Recognition of a Cas2 endonuclease by a 92-residue minibinder

The target is the CRISPR-associated endonuclease Cas2 from an uncultured Methanobrevibacter species: MYTLISFDIKYKTNQVKIENILRHFGLKKIQNNTYIGKLNNLEINYIKNNISSTINNNDTLIIFPICDRCYSKKESFGGEIKFREDLYRVF

The starting binder has the sequence: DPDDSAIVTVEKLISDPEELEFLFTITIRHNGEEREFKFRIRRSQFGGFNRAIIIMRREGFVFIFEIDLDEGVAKVTVLAEDGTTFTANLNL

Here is the predicted structure of the unmutated complex.
Amino acid sequence: MYTLISFDIKYKTNQVKIENILRHFGLKKIQNNTYIGKLNNLEINYIKNNISSTINNNDTLIIFPICDRCYSKKESFGGEIKFREDLYRVF
Amino acid sequence: DPDDSAIVTVEKLISDPEELEFLFTITIRHNGEEREFKFRIRRSQFGGFNRAIIIMRREGFVFIFEIDLDEGVAKVTVLAEDGTTFTANLNL
């Protein structure tokens, strides 16, 4: 399931911890504070639990589960956003 | 703790489908103390999507809002620092 994750984290040290978690699951940064990748339900639950233990007061993180059909219909403005999922899956 | 509880209510502040706004009120009784939290969740925060999982921390509690606007439901999970968990299912 394609998953978009966006966050608003006040302190850089916590933001780096969150970004490392997201990269560990193969998510790619596409905008400041925004990551995308393909996750299963177990991976989403693991991310939820790790985020819950990491965020500080007044931090926010949002997870958008995207159906495959909805992902195929996405549009970009202001420039081309390249999703490199296929490059990581060549083997 | 058997006296621990969480009461979650949702109020639709703006009913216009293009500008939906919800007020979630969460009253938590934990370790003999009662706390009230209010969260405004707006359609615009969904970025054109109809489903979102929103995770926030306030005063040591973690709040997880799993919202499905297509089904008109929300699941709210509250996680205390000691691992105590409360869950509520709501119709929007």

The site centres on a target strand running from Asn58 to Pro65, flanked by a helix bearing Lys48, Ile51 and Ser52. The binder's fourth strand pairs with the target strand, its Ile53, Ile55 and Arg57 forming backbone hydrogen bonds with target Ile63, Leu61 and Asn58, respectively. All structures and effects described here come from computational prediction and evaluation of the interface, not from measurement. Each variant is compared with the parent, meaning the best design up to that point.

Valine in place of binder Ala52 is predicted to weaken binding sharply. The alanine lies in the pairing strand, its methyl group against target Phe64, whereas the variant yields no reliable model of the complex. A branched side chain may crowd this close approach, and the alanine stays.

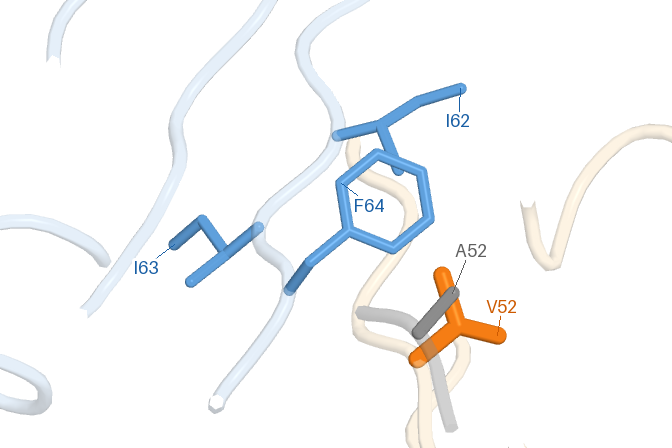
Valine in place of Ala52 beside target Ile62, Ile63 and Phe64, with the old side chain gray, the new one orange and target residues blue. Only one of the repeated predictions is pictured each time, with dashes for its possible hydrogen bonds; some don't hold up in repeat predictions, and the text doesn't count them.

Lysine in place of binder Arg57 is predicted to be beneficial. The arginine hydrogen bonds to the backbone of target Ser52 and Ile55 and rests against the target loop of Ile55, Asn56 and Asn57. Lysine gives up those side-chain bonds but keeps the loop contacts and the backbone pairing with target Asn58, and the binder shifts. The lost bonds do not explain a gain, though the slimmer side chain may allow better seating. This variant becomes the parent.

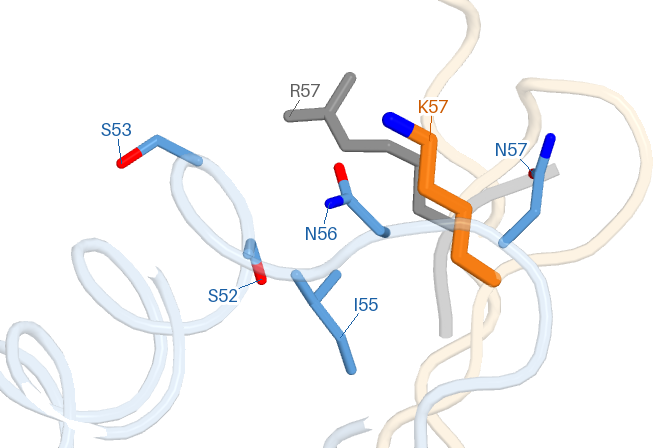
Lysine in place of Arg57, with target Ser52, Ile55, Asn56 and Asn57.

A variant with asparagine in place of binder Glu66 and valine in place of Leu79 is predicted to be strongly deleterious. Glu66, on the fifth strand, forms a salt bridge with target Lys48, while Leu79, on the sixth, only grazes target Ser52. Neither replacement holds a contact. The binder moves, and although its Lys57 gains a hydrogen bond, its Ile53 and Ile55 both lose contact with Lys48. The missing charge pair is a plausible cause, but the swaps cannot be separated.

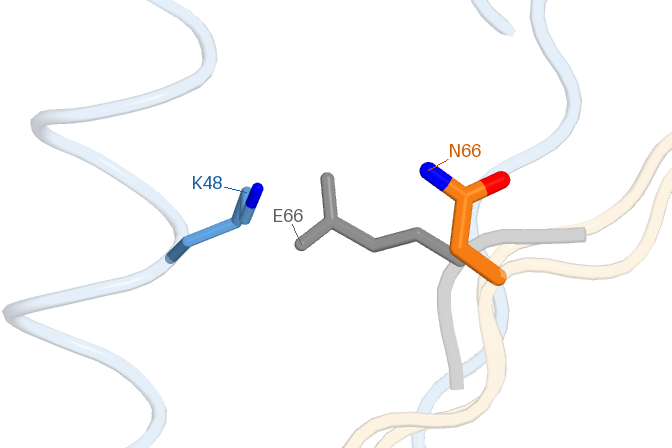
Asparagine in place of Glu66, with target Lys48.

Glutamate in place of binder Gln45, together with arginine in place of Ile54, is predicted to weaken binding greatly. In the parent, Gln45 is a loop residue that brushes target Phe64, and Ile54 lies against target Ile62. No dependable complex emerges with the pair. Both swaps bring charge toward a nonpolar surface, so either could be responsible.

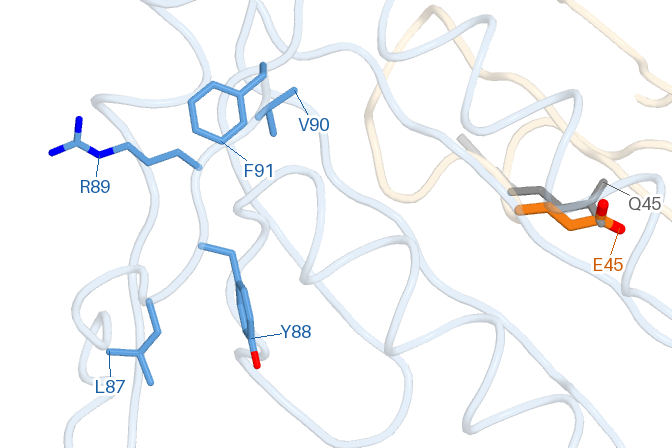
Glutamate in place of Gln45, with the target segment from Leu87 to Phe91.

With glutamine in place of binder Val62, binding is predicted to weaken. Valine, on the fifth strand, sits against target Ser52. Glutamine keeps that contact and adds hydrogen bonds to the serine and to the backbone of target Lys48 and Ser52. The binder shifts, however, and its Lys57 gains a bond to the Ser52 backbone while losing contact with target Asn57. The new bonds may not repay the cost of stripping water from an amide and repositioning the binder.

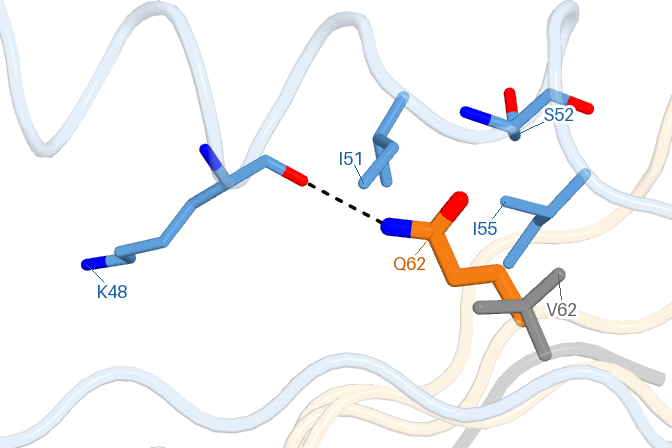
Glutamine in place of Val62, with target Lys48, Ile51, Ser52 and Ile55.

Lysine in place of binder Arg40, combined with arginine in place of Lys57, is predicted to be deleterious. Position 40, on the third strand, has no persistent target contact with either residue. Arginine at 57 recovers its hydrogen bonds to the backbone of target Ser52 and Ile55, and the binder shifts again. The result agrees with the earlier single swap favoring lysine at 57, although position 40 may contribute.

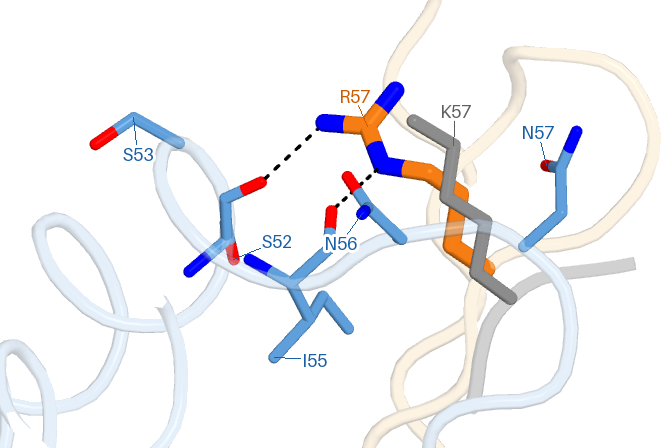
Arginine in place of Lys57, with target Ser52, Ile55, Asn56 and Asn57.

Glutamate in place of binder Ile53 is predicted to be highly deleterious. The isoleucine packs against target Lys48 while its backbone pairs with target Ile63. Glutamate might seem a natural partner for lysine, yet the variant has no credible docked structure. Much of a lysine side chain is hydrocarbon, and that is probably the part this position meets.

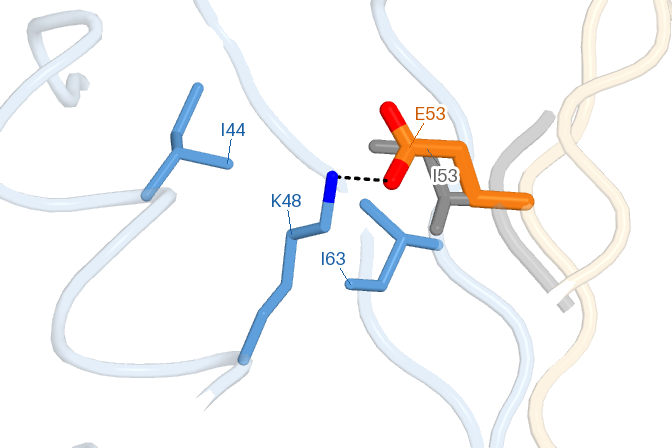
Glutamate in place of Ile53, with target Ile44, Lys48 and Ile63.

Valine in place of binder Ala52, now on the parent carrying Lys57, is predicted to weaken binding. This time a complex is modelled, with valine against target Phe64 as alanine was. The binder is displaced, and its Lys57 picks up hydrogen bonds to the backbone of target Ile55 and Asp59. The extra bulk seems to be accommodated by moving the binder, at a net cost.

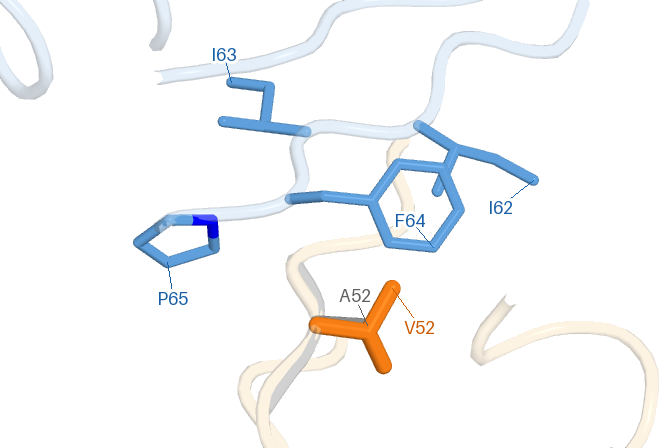
Valine in place of Ala52, with target Ile62, Ile63, Phe64 and Pro65.

Tyrosine in place of binder Ile55 is predicted to weaken binding severely. This isoleucine pairs through its backbone with target Leu61 and presses its side chain against Lys48 and Ile51 of the target helix. The tyrosine variant cannot be placed on the target with confidence. A long, rigid ring is probably too large for the space between strand and helix.

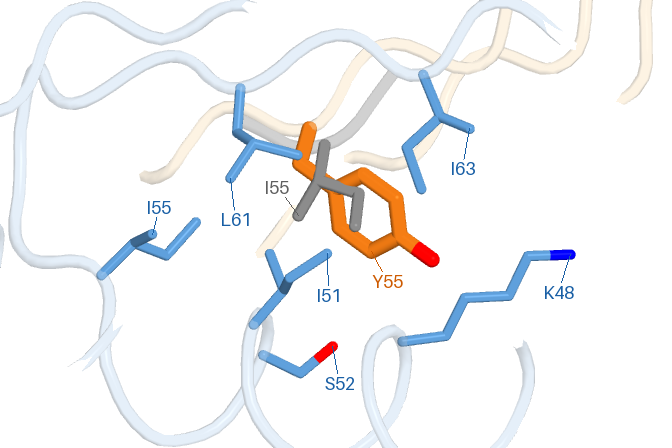
Tyrosine in place of Ile55, with target Lys48, Ile51, Ser52 and Leu61.

For leucine in place of binder Ile53, the predicted effect is strongly deleterious. No convincing complex remains to preserve the parent's contacts with target Lys48 and Ile63. Leucine matches isoleucine in size and nonpolar character but branches farther from the backbone and favors strands less. Hydrophobicity alone thus appears insufficient here.

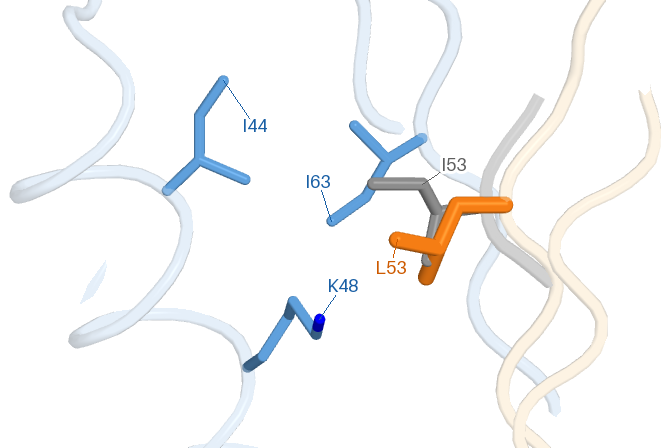
Leucine in place of Ile53, with target Ile44, Lys48 and Ile63.

Glutamate in place of binder Phe49, along with proline in place of Ile54, is predicted to weaken binding drastically. Phe49 reaches from a loop into a nonpolar patch of target Leu4, Phe64, Ile66 and Ile81, and Ile54 covers target Ile62. The variant gives no trustworthy model. Burying a carboxylate is costly, and proline tends to disrupt a strand, so either swap might suffice.

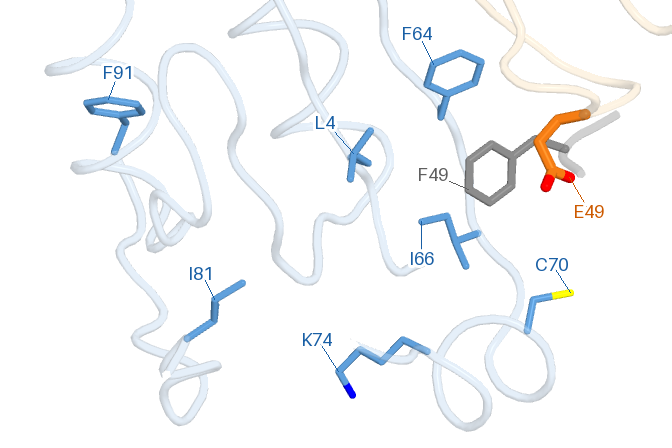
Glutamate in place of Phe49, with target Leu4, Phe64, Ile66 and Ile81.

Tyrosine in place of binder Ala52 is predicted to be deleterious. The ring contacts target Phe64, as the methyl group did, but finds no further partner, and the binder shifts. Since so large a residue still permits a complex, the position is unlikely to be a sealed pocket. Alanine may simply allow the better approach.

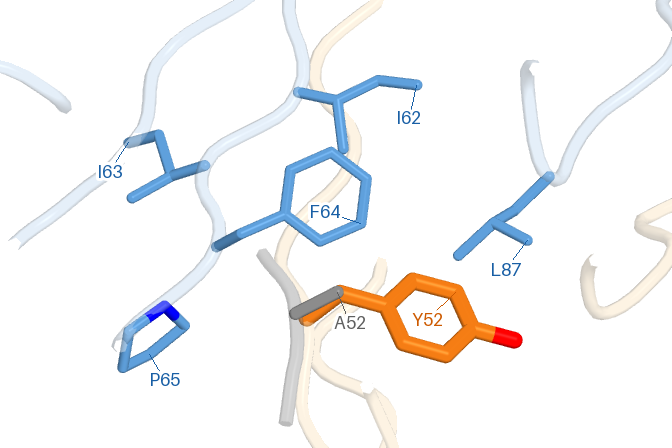
Tyrosine in place of Ala52, with target Ile62, Phe64, Pro65 and Leu87.

Valine in place of binder Ile53 is predicted to weaken binding substantially. It retains the branching of isoleucine and lacks only one carbon, yet the binder no longer docks reliably. Taken with glutamate and leucine, this suggests that packing against target Lys48 depends on both the reach and the shape of isoleucine.

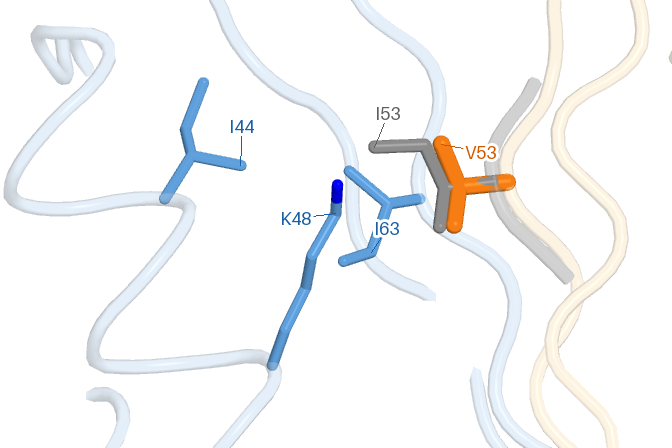
Valine in place of Ile53, with target Ile44, Lys48 and Ile63.

Tyrosine in place of binder Phe49 is predicted to be very deleterious. The parent's ring lies among target Leu4, Phe64, Ile66 and Ile81, and adding a hydroxyl leaves the complex without a well-defined arrangement. These side chains offer no hydrogen-bond partner and may leave no room for the oxygen.

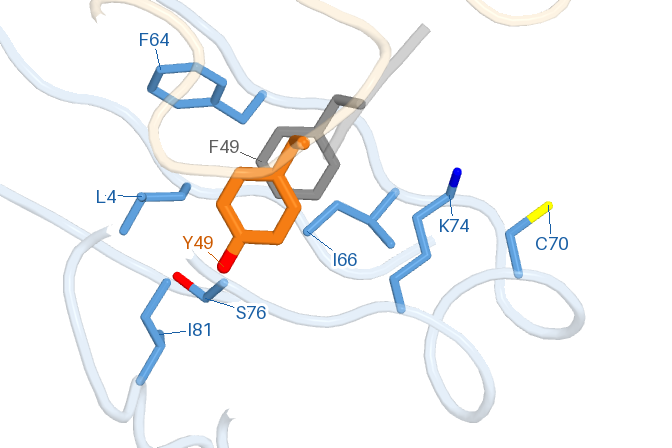
Tyrosine in place of Phe49, with target Leu4, Phe64, Ile66 and Ile81.

Lysine in place of binder Thr9, paired with proline in place of Asn50, is predicted to strengthen binding. Neither position, one on the first strand and the other in the loop beside Phe49, makes a lasting target contact before or after. Elsewhere, binder Ile41 now meets target Leu87, and binder Gln45 meets target Arg84 and Leu87. Proline may stiffen the loop in a useful shape, but neither swap is tested alone. Both pass into the new parent.

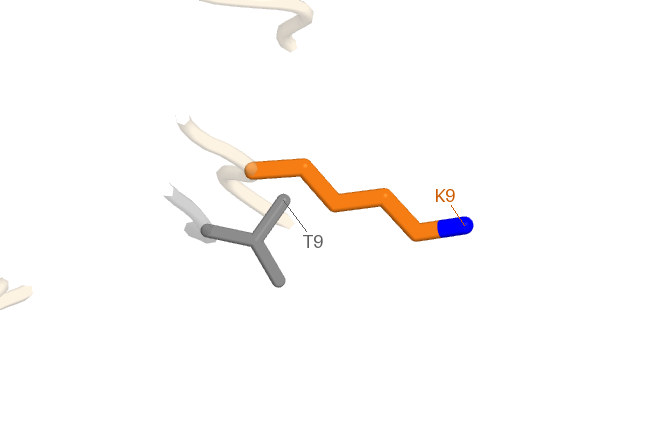
Lysine in place of Thr9, with no target residue near enough to be drawn.

Methionine in place of binder Ala52, with histidine in place of Glu66, is predicted to weaken binding markedly. The parent's contact with target Phe64 and salt bridge to target Lys48 give way to an uncertain docking. Enlarging residue 52 and removing the charge at 66 both echo earlier losses, though their shares here are unknown.

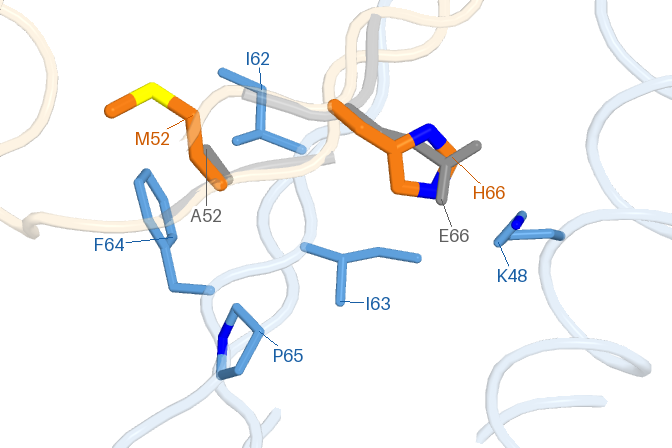
Methionine in place of Ala52 and histidine in place of Glu66, with target Lys48, Ile62 and Phe64.

Leucine in place of binder Lys57 is predicted to be severely deleterious. Lysine lies along target Ile55, Asn56 and Asn57 at the end of the paired strand, while leucine produces no reliable complex. Both lysine and arginine support docking, which suggests that this largely polar loop suits a long, flexible chain with a positive tip.

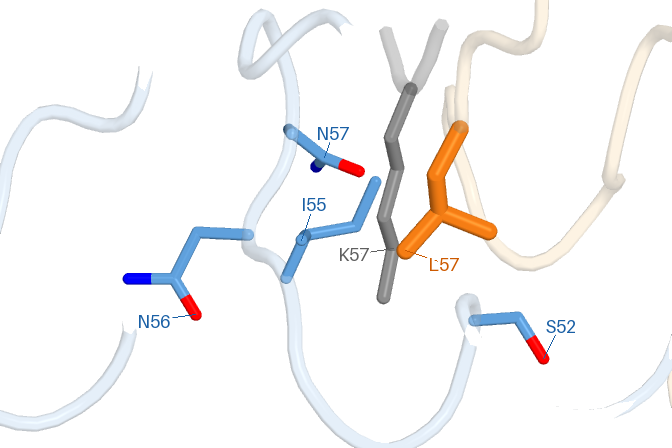
Leucine in place of Lys57, with target Ser52, Ile55, Asn56 and Asn57.

Leucine in place of binder Gln45 is predicted to be beneficial. In the current parent, glutamine touches target Arg84 and Leu87 and hydrogen bonds to target Asp86. Leucine keeps Leu87 and exchanges the polar partners for target Ile62. Binder Ile41 loses its contact with Leu87, and binder Phe49 its contact with target Ile81, but bridging two aliphatic side chains appears to be worth more. The swap is retained.

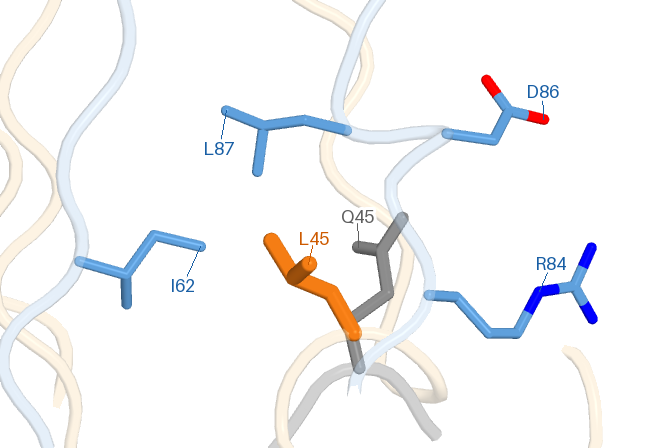
Leucine in place of Gln45, with target Ile62, Arg84, Asp86 and Leu87.

The best design overall carries Lys9, Leu45, Pro50 and Lys57. Its interface is modelled with confidence, and it is predicted to bind far better than the starting design. Its sequence is: DPDDSAIVKVEKLISDPEELEFLFTITIRHNGEEREFKFRIRRSLFGGFPRAIIIMKREGFVFIFEIDLDEGVAKVTVLAEDGTTFTANLNL

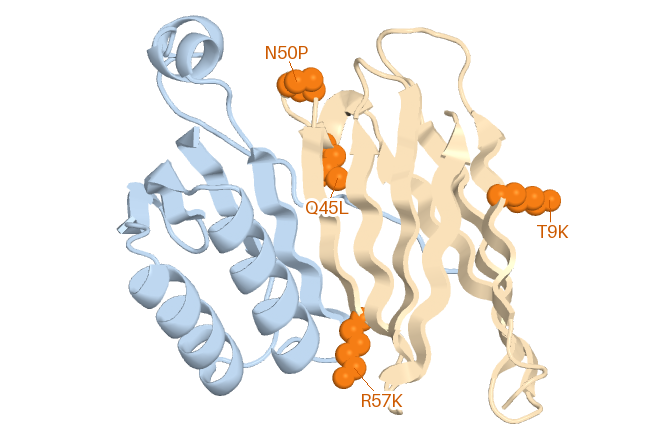
The final complex, with the target pale blue, the binder pale orange and side chains that differ from the start as orange spheres.

The predictions favor a binder that pairs a strand with target residues 58 to 63 and supports it with closely fitted nonpolar side chains. Binder Ile53 and Ile55 face the target helix at Lys48, Ile54 covers target Ile62, and a small Ala52 meets target Phe64. From the adjoining binder loop, Phe49 contacts target Leu4, Phe64, Ile66 and Phe77, while Leu45 spans target Ile62 and Leu87. Lysine is preferred at binder position 57 and valine over glutamine at 62. Glu66, which pairs with target Lys48, seems worth keeping, although it is only ever changed alongside another residue. Lys9 and Pro50 are favored as a pair.

The predictions disfavor added bulk at binder positions 52 and 55, a hydroxyl on the ring at 49, leucine at 57, charge against the nonpolar patches, and even conservative replacements of Ile53. Extra hydrogen bonds do not in themselves improve the modelled binding, and on this surface the fit of a side chain appears to matter more.